# A minibinder against the toxin RelE

An asparagine on a helix of RelE, a bacterial addiction module toxin, offers an amide that can both donate and accept hydrogen bonds, with nonpolar side chains close beside it. This surface is the target of an 87-residue minibinder.

Target sequence: MMSEKRFRLIYDTEFIAQLKAIERKHHALIRNVIETQLSYEPDTETRNRKLLNPPTAFGARWELRFGNKNQFRIFYSTYPETAEVRILAIGVKHRERLYIGGKEVKI

Starting binder: MIVYIRVVFGEDGAIEGVNAFVDGELVEELYLSYNEKAYPLSLKKAIKLLKKVLKIVKKQLKKGDKSFKKPIRNHIKRLIKELEKLQ

Predicted starting complex, target first:
């Protein structure tokens, strides 16, 4: 049976700002992927969701990959005790480089 | 009662997201793109649409990455159950 524990999704203000650097045509996909993939069992490793070790400098423990050629990355952390997921950042891969908010980063 | 069904499509035309909003619950501004369609429907018609979308996603599961598509299928099943409670 499907999991019944729903996690509340909390969007960090940095994520909202970073989303503006991504073409608007992708925003609906990004929002819906987060909602469908992370509202239930957000802390289960899959081919598209991986635990980050060490965490990112901005505190993310998890990465969700999606989109054409896995170009998008959602960086998030889970809090099972309060059933919360914090959506911390979004990145875009272009030519093997990761960009967050339009700036190249190393994760 | 008006139900808004939002369907999100990937660049290859596959369904990659589905949400439902009921009277006033469409309070957040939703970005509608050329990859997204919203359907203002009666409750009965919304349930019927979601059942059709579920069939499509089940077919997509047979062809694609099951770990990514199963949460989408499960989400649609949950939406149908929630809307059926309102009948």
């Amino acid at each position: 049976m499907m999991s019944e524990k729903r996690f509340r999704l909390i969007y960090d203000t940095e994520f909202i700002a970073q989303l503006k650097a991504i073409e608007r045509k992708h925003h609906a996909l990004i929002r819906n992927v987060i909602e469908t993939q992370l509202s239930y069992e957000p802390d289960t490793e899959t081919r598209n969701r991986k635990l980050l070790n060490p965490p990112t400098a901005f505190g993310a423990r998890w990465e969700l990959r999606f989109g054409n050629k896995n170009q998008f990355r959602i960086f998030y952390s889970t809090y099972p005790e309060t059933a919360e997921v914090r959506i911390l950042a979004i990145g875009v891969k272009h030519r093997e480089r990761l960009y967050i908010g339009g700036k190249e980063v190393k994760i | 009662m008006i139900v808004y069904i939002r369907v999100v499509f990937g660049e290859d035309g596959a369904i990659e997201g589905v949400n439902a909003f009921v009277d006033g619950e469409l309070v957040e501004e939703l970005y509608l793109s050329y990859n997204e369609k919203a359907y203002p429907l009666s409750l009965k018609k919304a349930i019927k649409l979601l059942k059709k979308v579920l069939k499509i996603v089940k077919k997509q599961l047979k062809k694609g990455d099951k770990s990514f598509k199963k949460p989408i299928r499960n989400h649609i099943k949950r939406l149908i159950k929630e809307l059926e409670k309102l009948q």

Every structure and outcome here is a computed view of the interface, with no laboratory measurement behind it.

The asparagine is target N32. At the start, the binder's strands meet it with V8 and N19, while the binder's third helix sets F68 among target V33, Q37, N48 and F66 and extends R78 toward target M2 and Y40. Each candidate is made from the running best and compared with it.

## G17A/L30D

G17A/L30D ranks better than the starting design, and both changes carry forward. On strand 2, glycine only grazes target N32 and T36, whereas alanine packs against N32 and V33. Binder I72 also settles against T36, although binder N19 loses its hydrogen bond to target E35. On helix 1, position 30 trades a faint contact with target R31 for one with R24. The added methyl plausibly fills a small gap, but neither change is tested alone.

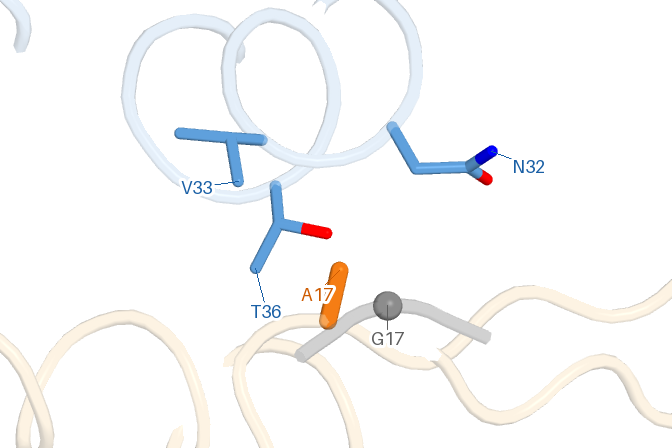
G17A beside target N32, V33 and T36, with the old side chain gray, the new one orange and target residues blue. Here and below, any dashes link polar atoms that lie close in one sampled model; the discussion ignores those that don't recur across predictions.

## Y31I/N74D

Y31I/N74D scores below the running best. Before the changes, Y31 on helix 1 rests on target A28, and N74 on helix 3 rests on target M2. The candidate cannot be placed with confidence, so its new contacts are unknown. Either the lost ring or the added charge could be responsible.

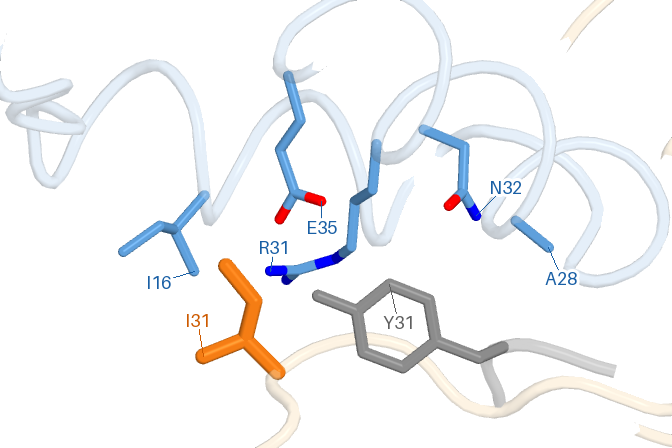
Y31I laid onto the earlier design's pose, near target A28, R31 and N32.

## Y31R/S67Q

With Y31R/S67Q, the design ranks far worse. A flexible cation replaces the ring against target A28, and a longer amide replaces the helix 3 serine that touches target T46 and hydrogen-bonds to N48. No reliable pose emerges. Glutamine may overshoot the serine's partner, though the arginine could matter as much.

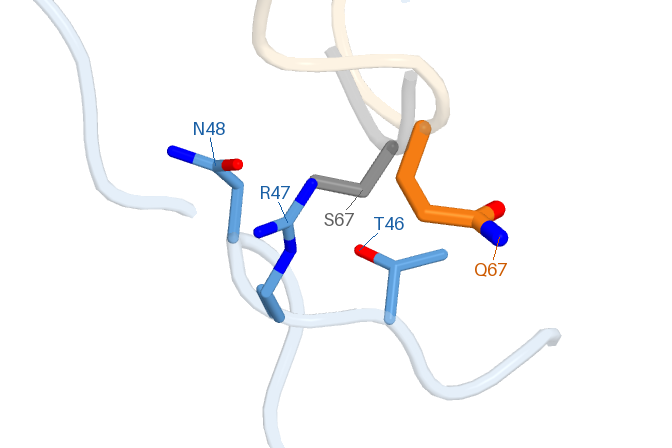
S67Q with target T46, R47 and N48.

## A17M/D30F

A17M/D30F scores far below the running best. Both side chains grow, and the model no longer places the binder confidently. Since A17 already lies against target N32 and V33, while D30 only brushes target R24, crowding by methionine is a reasonable guess.

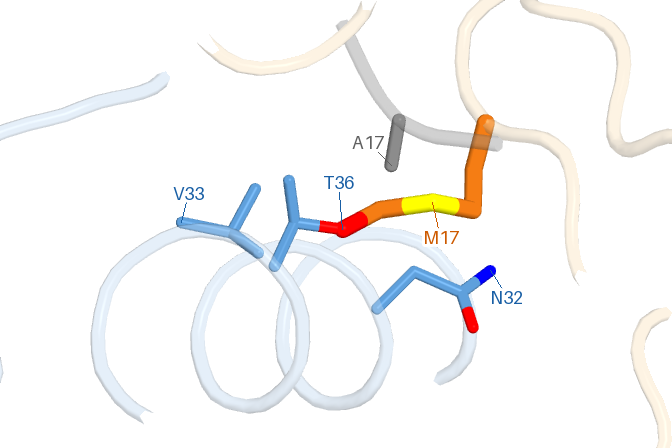
A17M with target N32, V33 and T36.

## E28F/Y34E/E36L

E28F/Y34E/E36L ranks far better and becomes the running best. On helix 1, F28 lightly touches target R31, where glutamate had no steady contact. Loop position 34 has no steady partner in either form, and position 36 on strand 3 skims target A28 and N32 before and after. Leucine may suit the nonpolar A28 better than a carboxylate does, but the contacts do not explain so large a gain.

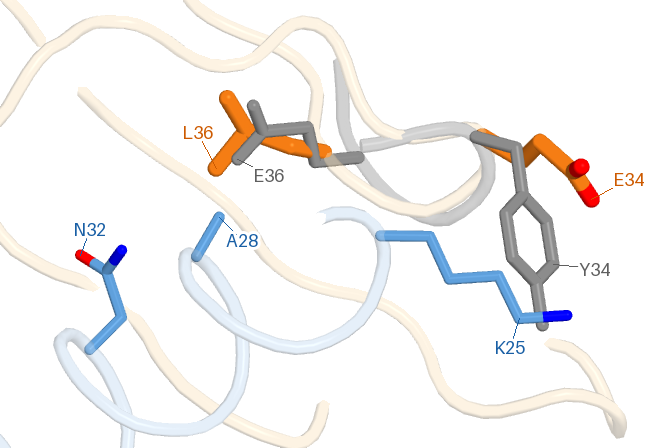
E36L and Y34E with target K25, A28 and N32.

## E16Q/D65N/K69L

The candidate E16Q/D65N/K69L ranks far worse. In the running best, E16 on strand 2 lies against target L29, loop residue D65 grazes target N48, and K69 on helix 3 has no steady target contact. Neutralizing all three leaves the pose uncertain, and no single cause can be assigned.

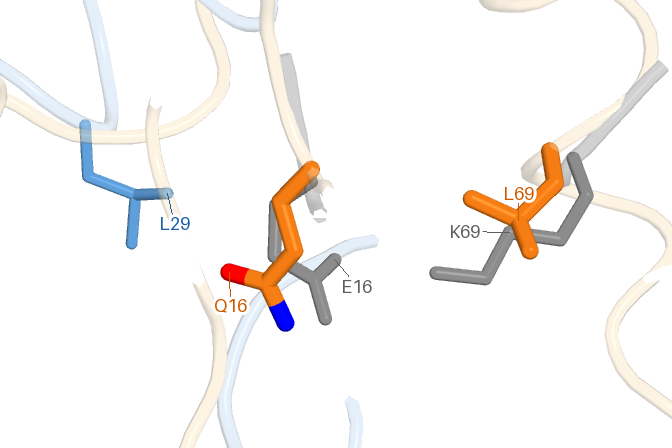
E16Q and K69L laid onto the earlier design's pose, with target L29.

## V7I/D65N

V7I/D65N scores far below the running best. V7 on strand 1 has no lasting contact with RelE, and D65 only just reaches target N48, yet these conservative changes leave no dependable pose. The contacts offer little explanation, and an effect on the binder's own fold is possible.

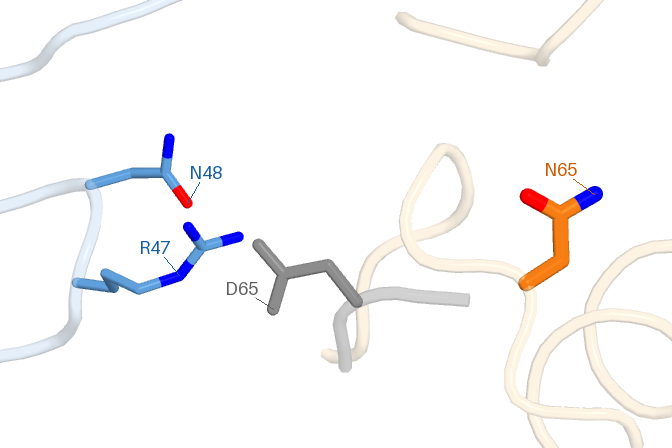
D65N laid onto the earlier design's pose, near target R47 and N48.

## V8G/K69L

V8G/K69L ranks far worse. Glycine removes the strand 1 side chain that covers target L29 and N32, and it is generally a poor strand former. That could account for the uncertain placement of this candidate, although K69L, at a position without steady target contact, may contribute.

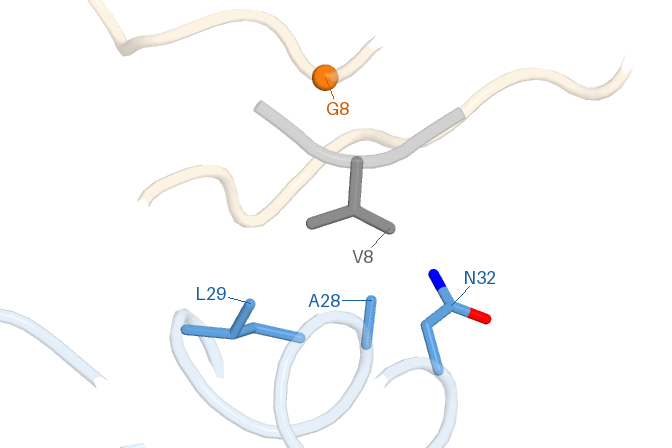
V8G with target A28, L29 and N32.

## Y31T/R78V

Y31T/R78V scores far below the running best. On helix 3, R78 lies along target M2 and Y40 and hydrogen-bonds to the backbone of S3. Valine keeps only Y40. Binder K77 also leaves M2, binder F68 leaves target V33, and T31 lacks the tyrosine's faint contact with target R24. The pattern suggests that arginine's reach and polar tip help hold the target's N-terminus.

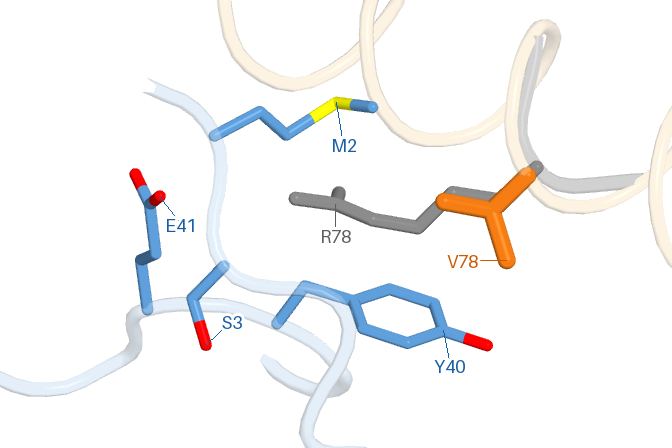
R78V with target M2, S3, Y40 and E41.

## E11G/F28E/H75E

With E11G/F28E/H75E, the design ranks far worse. H75 on helix 3 nestles against target T36 and Y40, whereas glutamate forms a salt bridge with the target's R6. Loop position 11 and helix position 28 lose their light contacts with target N68 and R31. The pose shifts, and binder V8 and N19 give up contacts with target N32. The new contacts apparently cannot repay what is lost.

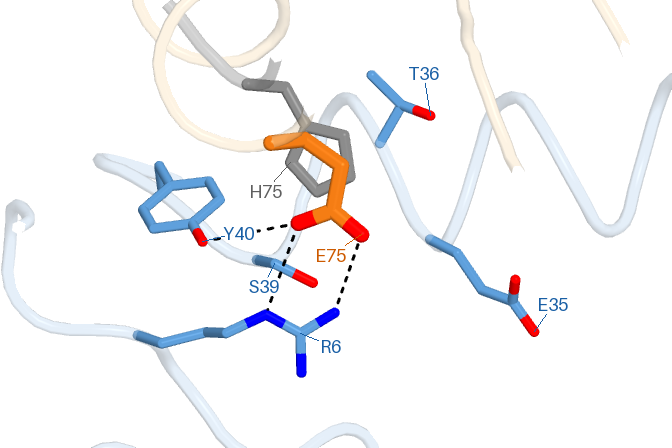
H75E with target R6, T36 and Y40.

## A17S/N19G/I72T

A17S/N19G/I72T scores far below the running best. Glycine deletes the strand 2 amide that hydrogen-bonds to target N32 and T36. The other changes put hydroxyls where A17 meets target N32 and V33 and where I72 on helix 3 meets T36. No trustworthy pose results, perhaps because all three disturb the same target helix.

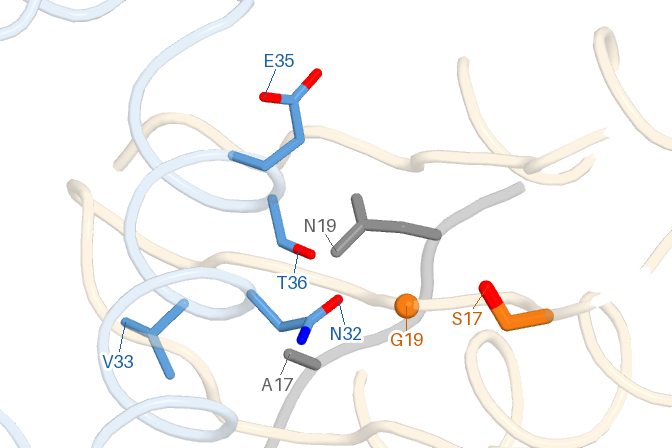
N19G and A17S laid onto the earlier design's pose, with target N32, V33, E35 and T36.

## E16Q/D65N

E16Q/D65N ranks far worse. Glutamine retains the packing against target L29, and N65 hydrogen-bonds to target N48, which aspartate only grazed. Elsewhere, binder N19 loses its hydrogen bond to target T36. That loss may matter, since the contacts at the changed positions do not explain the drop.

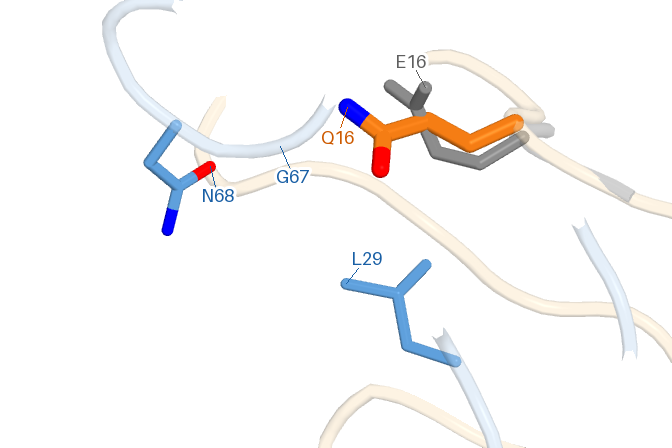
E16Q with target L29, G67 and N68.

## E16Q/F21E

E16Q/F21E scores above the running best, and both changes are kept. Position 16 still rests on target L29, and position 21, also on strand 2, has no steady target contact before or after. Binder R6, however, gains a hydrogen bond to target N32 and a salt bridge to E35, so the benefit may be indirect. Because the previous candidate shares E16Q, suspicion for that decline falls on D65N.

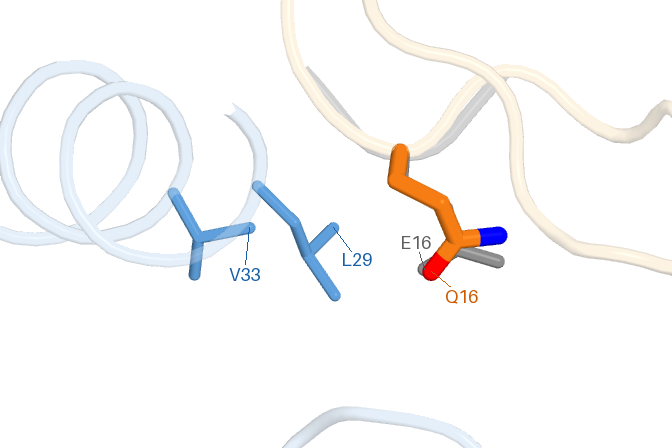
E16Q with target L29 and V33.

## I15V/E29P/D65N

I15V/E29P/D65N ranks far worse. Position 65 hydrogen-bonds to target N48 in both forms, loop position 15 has no steady partner in either, and proline loses the glutamate's slight contact with target R31. The pose moves, separating binder R6 from target N32 and E35, and binder Q16 from target L29. Proline may distort helix 1. Every candidate carrying D65N also fares badly, hinting that this charge matters.

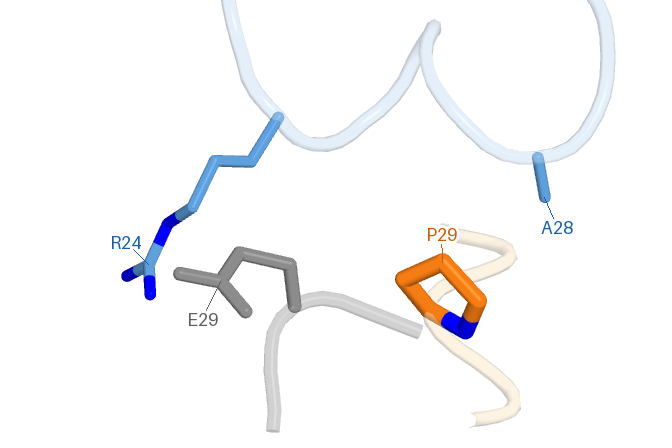
E29P near target R24 and A28, with the old binder laid onto the new pose.

## D30N/S67A

D30N/S67A scores far below the running best, in which D30 now forms a salt bridge with target R31. Neutral asparagine loses that pairing. Alanine lacks the hydroxyl that bonds to target N48 and merely brushes T46 and R47. The salt bridge from binder K81 to target E4 also disappears. These polar losses probably share the blame.

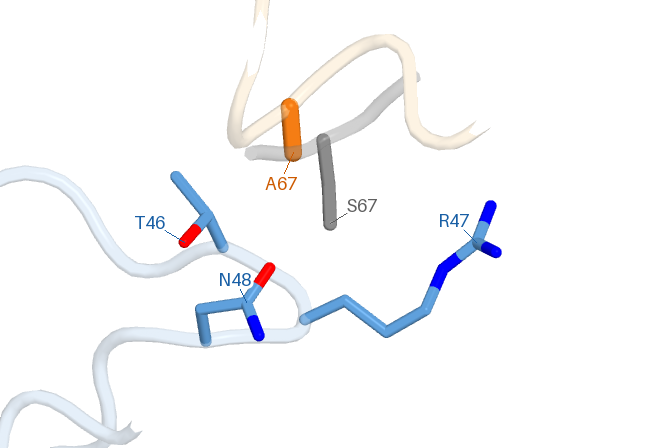
S67A with target T46, R47 and N48.

## D30Q/S67H

The pair D30Q/S67H ranks far worse. Glutamine gives up the salt bridge to target R31, and histidine leans on target R47 instead of bonding to N48. In the shifted pose, binder F68 loses its backbone hydrogen bond to N48, and binder N74 and R78 leave target M2. Together with the glutamine and alanine variants at 67, this suggests that the position favors a small hydrogen-bonding group.

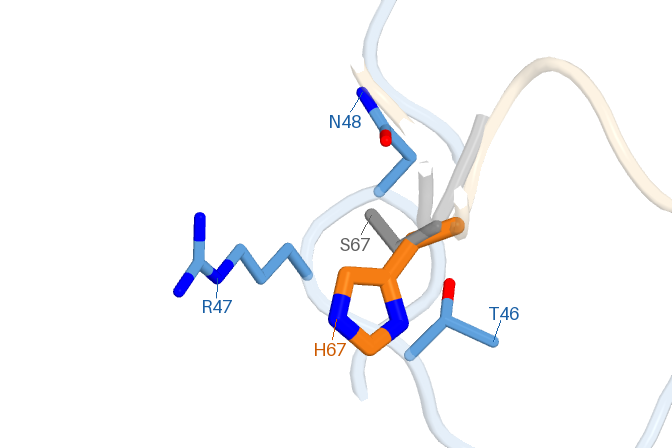
S67H with target T46, R47 and N48.

## V8S/N19K

V8S/N19K scores far below the running best. Serine puts a small polar group where valine covers target L29 and N32. Lysine is longer than asparagine and cannot accept hydrogen bonds at its charged tip, so it is unlikely to reproduce the network with target N32 and T36. The pose is too uncertain to confirm either explanation.

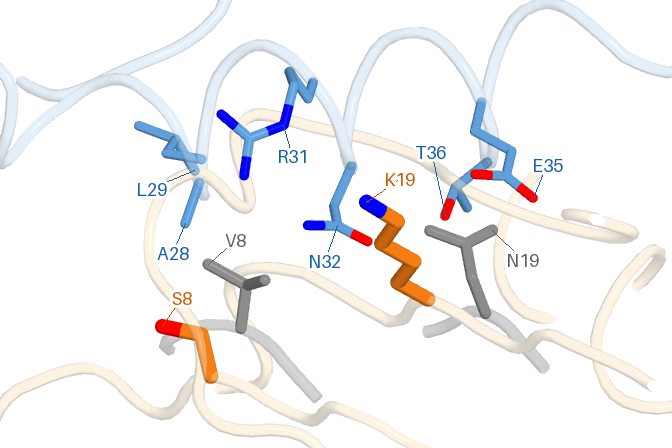
N19K and V8S laid onto the earlier design's pose, with target L29, N32, E35 and T36.

## The final design and what RelE favors

The overall best is the E16Q/F21E candidate, which carries E16Q/G17A/F21E/E28F/L30D/Y34E/E36L. It ranks far better than the start, and its interface is predicted with confidence.

Final binder: MIVYIRVVFGEDGAIQAVNAEVDGELVFEDYLSENLKAYPLSLKKAIKLLKKVLKIVKKQLKKGDKSFKKPIRNHIKRLIKELEKLQ

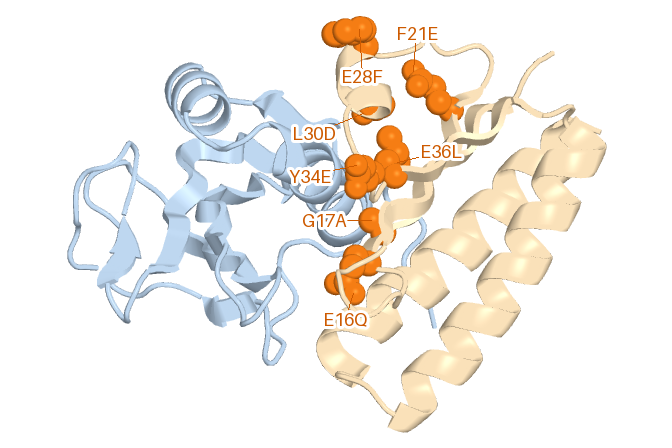
The whole final complex, with the target pale blue, the binder pale orange and side chains that differ from the start as orange spheres.

Because the changes come in groups, preferences at single positions remain inferences. Against the target helix from A28 to T36, the predictions favor compact nonpolar binder residues at V8 and A17, with L36 and I72 on the flanks. They also favor an amide at binder position 19 for target N32 and T36, and complementary charges, with binder R6 facing target E35 and binder D30 facing target R31.

Along helix 3, the modelled interface rests on the aromatic F68 among target V33, Q37, N48 and F66, the H75 ring against target T36 and Y40, and the long R78 reaching target M2, S3 and E41. Target N48 appears best served by binder aspartate at 65 and serine at 67.

The predictions disfavor candidates that add bulk at binder position 17, strip the side chain at 8 or 19, neutralize D30 or D65, shorten R78, or replace Y31, S67 or H75. They favor keeping this close packing and its polar partners intact while varying the margins, where even positions with little direct contact can accompany a large gain.